Q: What is the target, and where does the binder sit?

A: It is SEC11, the catalytic subunit of the signal peptidase complex, from Mycena. The site combines a long, largely hydrophobic helix with neighbouring strands and loops. All structures here are computed, and each mutation's effect is inferred from a predicted interface rather than measured.

Q: Here is the target sequence: MGRIRRTLLQGLLFASSLSSSYMAYAAAGILTNCKSPAVVVLTGSMEPGIHRGDLLFLSNWSPQEYQNGDITVYEVPGQMVPIVHRVLEMRESGASPRRFMTKGDNNDVNDISLYNGLEWLEPEHLVGKVQGIIPYVGYVSIIFNEYPRVRNAVFLLLGLSSYMVSG

And here is the starting minibinder, 85 residues long: VPEENWYVMPPIPDDSDDELRAWFEFYMTLLRLLKISRADLLADRARGDFDAQDQVNLDTVRALIAILEIIGPIVKKKLDEIDAQ

A model of the two together, with the target as the first chain:
């Protein structure tokens, strides 16, 4: 194979590899019915079970999947940061929507002060239920976000290595 | 800023039909080019103009085609559901 054809092929392989990773993530979101099917923990409020740097897998198939004791990710209107905490209490009354109270495992009090004026969480506030945990894997993303020069160097080295292996 | 640290994932497709459709078309274009490249590499192999690096490339092309053909129907089904609304 000629050098120009190999160079074009390497570009195609690199683009296809990045696109396949991105599309797999999008497909996971479709399959789990969750806009954020994987998230990284940034705080210690769920210790000792979940630590900063853990990767969590989420699902949001139906409102009924949330029960007392489940770990959920929720967003409160007016707050910019989602929160990963455990459902402490779920209440359901006939025609009323389900209501949830949450608490961090490592916190002394429930989350009511985090709700920005709400007394309870409702199903529209829930992003997803934690279905699985991979420890430490999320530190790759934390490092890449906090150290852009390292991220850029890694991508450059991967591109160069791919070119050299195939060239 | 906390949102930047929260950004541990690639961008999630918005609920915009145009964005998801554009990604699907880009992905389909890449799949078509990968299939053309597979044919070119196989033709090179038949002519004997084929080394170990070409074998690595052919294996990579085949793997990417396989992955993309698994993903494609999932995204197409979602786009078809959007179009039916």
């Amino acid at each position: 194979m000629g050098r120009i054809r190999r160079t074009l092929l390497q570009g195609l392989l690199f683009a296809s590899s990045l696109s396949s990773s991105y599309m797999a993530y999008a497909a996971a979101g479709i399959l789990t019915n969750c806009k954020s099917p994987a998230v990284v923990v940034l705080t210690g409020s769920m210790e000792p079970g979940i630590h900063r740097g853990d990767l969590l897998f989420l699902s949001n198939w139906s409102p009924q999947e949330y029960q007392n004791g489940d770990i959920t990710v929720y967003e409160v209107p007016g707050q910019m940061v989602p929160i990963v905490h455990r459902v402490l209490e779920m209440r359901e009354s006939g025609a009323s929507p389900r209501r949830f109270m949450t608490k961090g495992d490592n916190n002394d009090v429930n989350d009511i002060s985090l709700y920005n004026g709400l007394e309870w969480l409702e199903p529209e506030h829930l992003v997803g239920k934690v279905q699985g945990i991979i420890p430490y894997v999320g530190y790759v993303s934390i490092i890449f976000n906090e150290y852009p020069r390292v991220r850029n160097a890694v991508f450059l080295l991967l591109g160069l290595s791919s070119y050299m292996v195939s060239g | 800023v906390p949102e930047e640290n929260w950004y541990v994932m690639p961008p999630i497709p918005d609920d915009s039909d145009d964005e998801l459709r554009a990604w699907f078309e880009f992905y389909m274009t890449l799949l078509r080019l990968l299939k053309i490249s597979r044919a070119d590499l196989l033709a090179d192999r038949a002519r004997g103009d084929f080394d170990a690096q070409d074998q690595v490339n052919l294996d990579t092309v085949r793997a990417l085609i396989a992955i993309l053909e698994i993903i494609g129907p999932i995204v197409k089904k979602k786009l078809d559901e959007i179009d039916a609304q």

How do they fit together?

A: The binder's two helices lie along the target helix, with binder D44, D51 and D54 forming salt bridges to target R5 and R6. The binder's N-terminal segment reaches over to the target strands. Each variant is compared with the parent sequence, meaning the best design up to that point.

Q: Do E3D and D44R make the binder less effective?

A: No, it is predicted to be about equally effective, so the parent sequence stays. In the binder's N-terminal loop, D3 touches target T43, whereas E3 has no steady partner. In the first helix, D44R replaces a salt bridge to target R5 with a like-charge contact. Binder D54 picks up a salt bridge to R5, which may compensate.

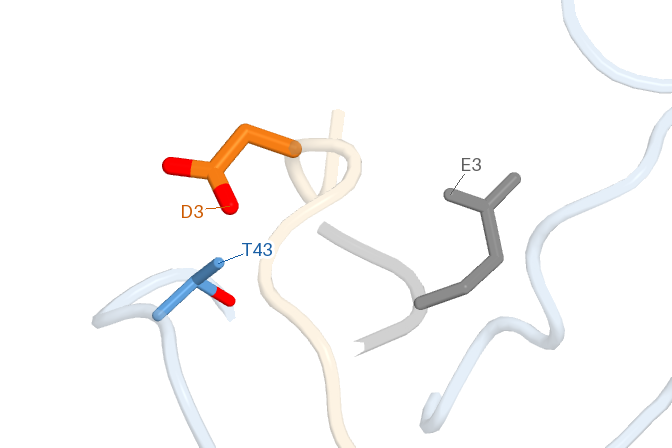
E3D near target T43, with the old side chain gray, the new one orange and target residues blue. Each close-up shows one of several predicted models, with close polar atoms joined by dashes; the discussion ignores those that don't recur across predictions.

Q: Is the variant with E4Q, S37V and K78M a stronger binder or a weaker one?

A: A far weaker one in the prediction, with no reliable placement on the target, and it is dropped. In the parent sequence, loop residue E4 has no steady contact, S37 in the first helix grazes target L9 and L12, and K78 in the second rests on target I30. These modest contacts do not explain so large a loss.

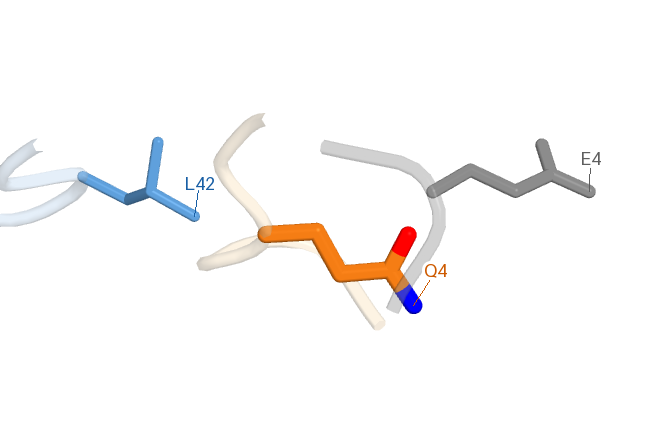
E4Q near target L42, with the variant laid onto the parent's pose.

Q: How would you categorise D49L, L68F and K78Q: affinity-enhancing, reducing or neutral?

A: Neutral, as modelled, and none is kept. Binder loop position 49 skims target M1 either way. In the second helix, F68 meets target S16 where leucine meets S20, and Q78 still lies against target I30. That contact apparently does not need lysine's charge.

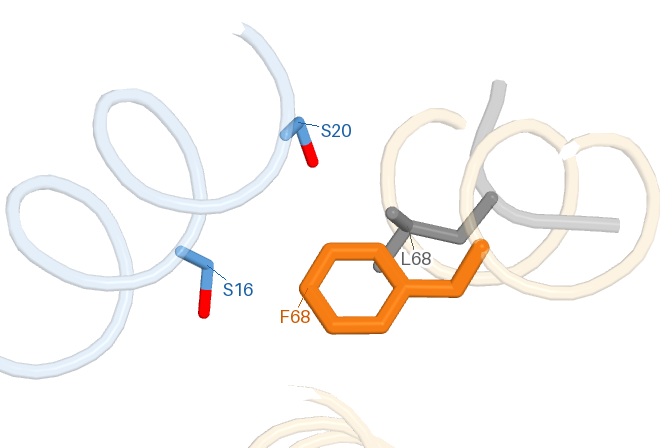
L68F beside target S16 and S20.

Q: Are P11V and Y27A likely to reinforce the interaction?

A: Yes, it is predicted to be reinforced, and this becomes the parent sequence. Binder loop residue P11 has no steady contact, but V11 packs against target Y25 and A38 and forms a backbone hydrogen bond with A38. Valine has the backbone NH that proline lacks, which plausibly helps it pair with a strand. In the first helix, A27 retains the contact with target M23. The pose also shifts, bringing binder W6 against target S45, H85 and N107, and neither mutation can take sole credit.

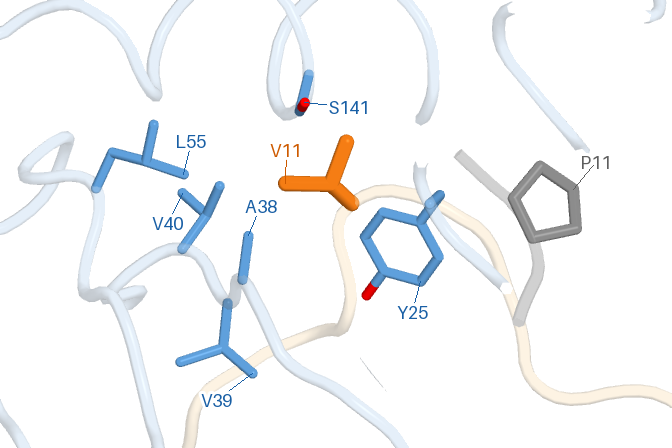
P11V among target Y25, A38, V39 and V40.

Q: Could L34R and D54L cost the binder some grip?

A: Yes, the predicted grip loosens drastically, leaving no dependable pose, so both are discarded. In the parent's first helix, L34 lies against target L12 and S16, while D54 in the second pairs with target R6. Putting a charge into a largely nonpolar contact could be costly, as could removing a salt bridge.

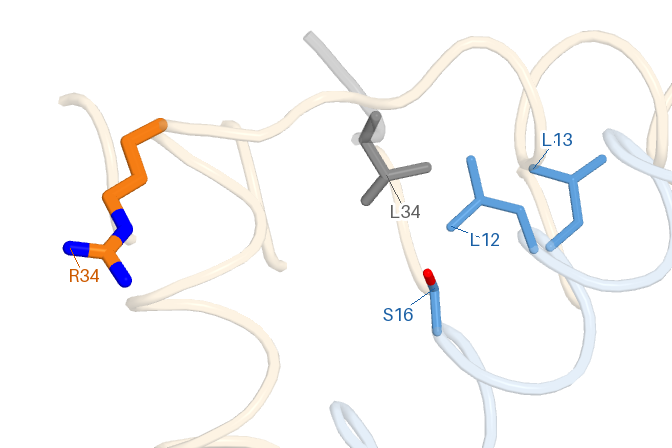
L34R with target L12, L13 and S16.

Q: Do E4H and L30F render the binder less effective?

A: No, computed binding is about the same, and the parent sequence stands. Binder H4 reaches target N107 and makes a backbone hydrogen bond to S45, where E4 only brushes T43. In the first helix, F30 adds target S16 and S19 to leucine's L12 and A15. However, binder L34 and F26 lose those same serines, so the ring may simply redistribute the packing.

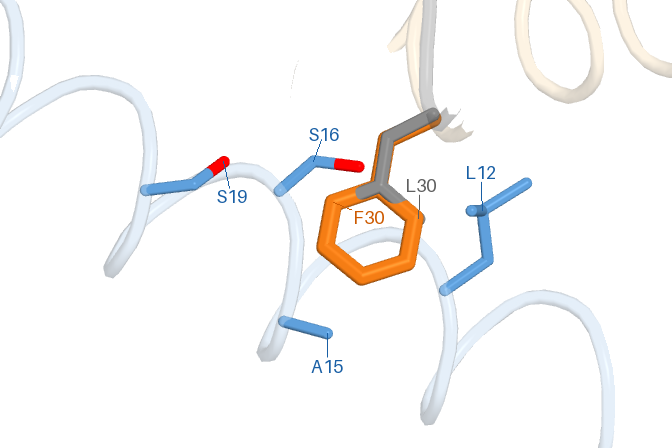
L30F with target L12, A15, S16 and S19.

Q: Which describes the E4S and V61I variant, stronger or weaker?

A: Neither; it is expected to bind equivalently and is not retained. Binder S4 has no steady partner. In the second helix, the longer I61 settles against target L9, which valine scarcely reaches, but binder L41 loses its own contact with L9. That looks like an even trade.

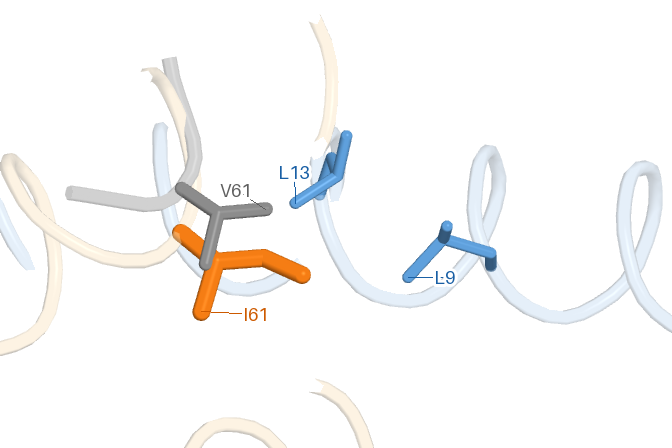
V61I beside target L9 and L13.

Q: What category fits Y7R, L33A and Q53R?

A: Affinity-neutral by prediction, so the parent sequence is unchanged. Binder loop residue R7 keeps tyrosine's backbone hydrogen bond with target L42 and adds one to T43, while losing the packing against L42. A33 in the first helix still touches target L12. R53 in the second brings a like charge near target R6, with no evident net cost in this combination.

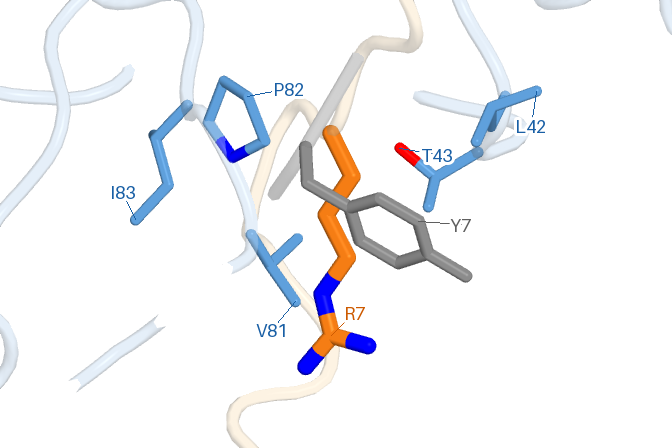
Y7R near target L42, T43 and V81.

Q: Is the interaction likely to be reinforced by L30Y and I71K?

A: No, it is predicted to be severely undermined, with no convincing bound arrangement, and both are rejected. In the parent sequence, L30 contacts target L12 and A15, and I71 in the second helix covers target M23, A24 and A27. Lysine on that nonpolar patch is a reasonable suspect, since position 30 accepts phenylalanine, but tyrosine's hydroxyl could also contribute.

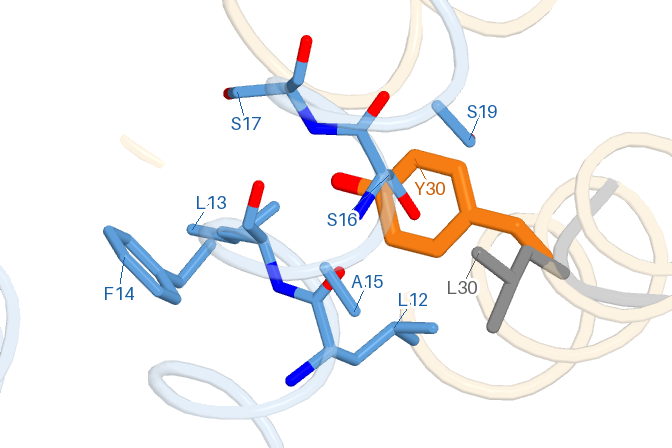
L30Y among target L12, A15, S16 and S19.

Q: Could Y7D and I12Y loosen the binder's grip?

A: No, the modelled grip tightens, and both loop mutations enter the parent sequence. Binder D7 keeps the backbone bond with target L42 and adds hydrogen bonds to T43, S45 and the backbone of V84. A small carboxylate seems well suited to this cluster of donors. Binder Y12 preserves isoleucine's packing against target Y22 and Y25, and also touches and hydrogen-bonds to S21. Either or both could supply the gain.

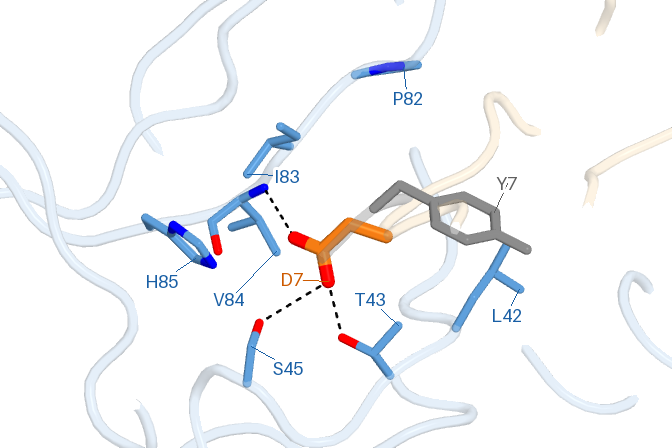
Y7D with target L42, T43, S45, I83 and V84.

Q: Do D7P, Y12F and L20F make the binder less effective?

A: Yes, it is predicted to be less effective, and they are set aside. Binder P7 retains the backbone bond with target L42 but loses the hydrogen bonds to T43, S45 and V84. F12 keeps its packing but cannot bond to target S21. F20, in the first helix, gains packing against target Y22, M23 and A26, where leucine makes little contact. The lost polar bonds probably outweigh that addition.

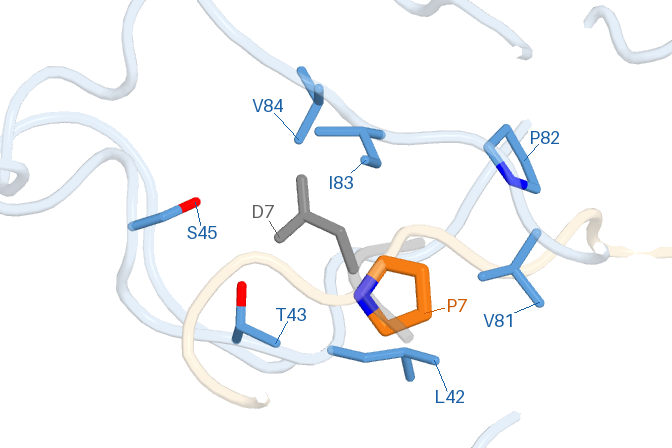
D7P with target L42, T43, S45, V81 and V84.

Q: Is the variant with Y12F, W23R and Q53L stronger or weaker?

A: Neither; predicted binding is equivalent, and the parent sequence remains. Binder R23, in the first helix, lies against target Y22 as tryptophan does, and L53 keeps target R6 while adding V165. F12 again gives up the bond to target S21. This suggests that the hydroxyl is dispensable, and points to D7P or L20F in the previous variant's decline.

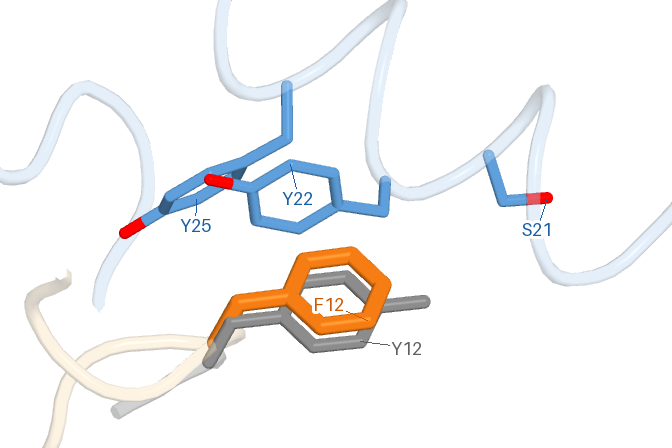
Y12F beside target S21, Y22 and Y25.

Q: Are P2S and D14W affinity-enhancing, reducing or neutral?

A: Affinity-reducing, as computed, so neither is carried forward. Binder position 2 has no steady contact either way. Loop residue D14 forms a salt bridge with target K35, whereas W14 finds no lasting partner, and binder N57 also loses target L13. Giving up the K35 contact with nothing in return may be the cost.

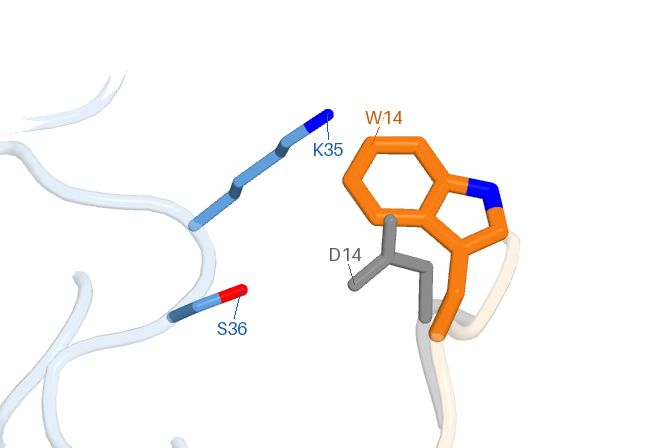
D14W near target K35 and S36.

Q: Are V1G, E3Y and W23K likely to reinforce the interaction?

A: Yes, reinforcement is predicted, and all three join the parent sequence. Binder position 1 stays free of steady contacts, while Y3 gains packing against target N145. K23 keeps the contact with target Y22, plausibly because a lysine chain can lie along an aromatic ring. Elsewhere, binder W6 gains target P82 while binder V8 loses its backbone bond to it. With such mixed changes, the source of the improvement is uncertain.

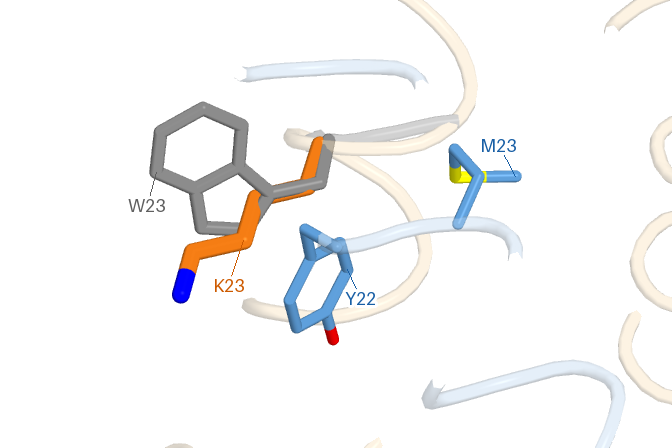
W23K beside target Y22 and M23.

Q: Could L20F and L30N cost the binder some of its hold?

A: No, the expected hold stays much as before, and so does the parent sequence. Binder F20 rests on target Y22 just as leucine does. N30 exchanges target A15 for L12 and S16 and hydrogen-bonds to S19. The serines on this stretch of target helix may explain why a small polar side chain is tolerated.

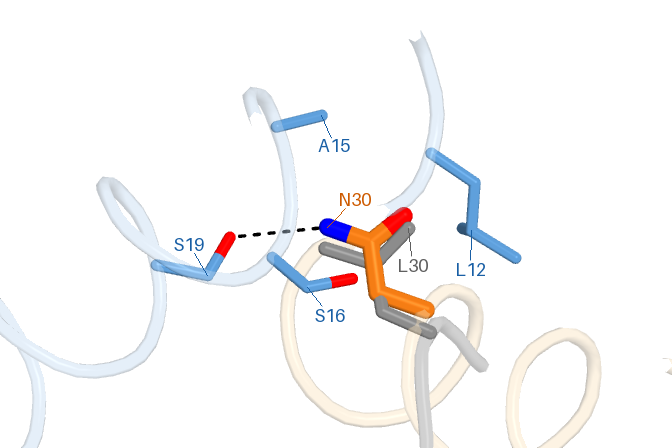
L30N with target L12, A15, S16 and S19.

Q: Do D7V and D15F render the binder less effective?

A: Yes, less effective in the prediction, so they are left out. Binder V7 keeps the backbone bond with target L42 but, like proline, loses the bonds to T43, S45 and V84. Loop residue F15 spreads across target Y22, Y25 and A26 but gives up aspartate's hydrogen bond to Y22. Again, extra nonpolar packing seems a poor substitute for polar bonds, though the two mutations are not separated.

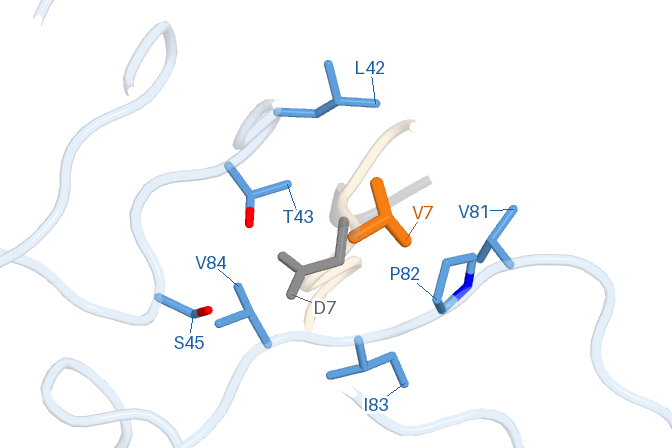
D7V with target L42, T43, S45, V81 and V84.

Q: Do D14Y and S37V give a stronger binder or a weaker one?

A: Neither; it is modelled as equivalent and is not adopted. Binder Y14 replaces the salt bridge with packing against target K35 and S36. Compared with W14, this suggests that staying in contact matters more than the charge. V37 gains packing against target L12, while binder L41 loses target L9. Its tolerance here makes S37V alone an unlikely cause of the earlier collapse with E4Q and K78M.

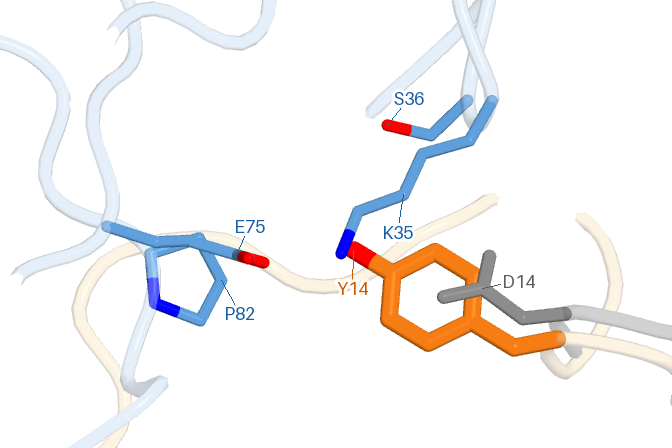
D14Y near target K35 and S36.

Q: Which design ranks best overall?

A: The one carrying V1G, E3Y, Y7D, P11V, I12Y, W23K and Y27A. It is predicted to bind far better than the start, with a confidently modelled interface. Its sequence is: GPYENWDVMPVYPDDSDDELRAKFEFAMTLLRLLKISRADLLADRARGDFDAQDQVNLDTVRALIAILEIIGPIVKKKLDEIDAQ

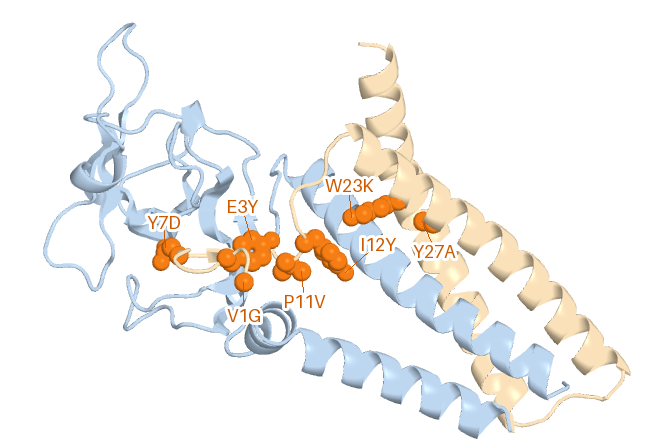
The final complex, with the target pale blue, the binder pale orange and side chains that differ from the start as orange spheres.

Q: What does this target want from a binder?

A: The predictions favor an extended segment whose backbone at binder positions 7, 9 and 11 pairs with target L42, V40 and A38. They favor aspartate at 7 for target T43, S45 and V84, valine over proline at 11, and an aromatic ring at 12 against target Y22 and Y25. Binder position 14 appears to need contact with target K35.

Along the helices, they favor hydrophobic side chains at binder 34 and 71 and an acid at 54 facing target R6, while binder positions 23 and 30 accept varied chemistry. The changes to avoid are charges on the nonpolar helix contacts and hydrophobic replacements for binder D7 or D54. Since every variant combines mutations, each of these preferences remains an inference.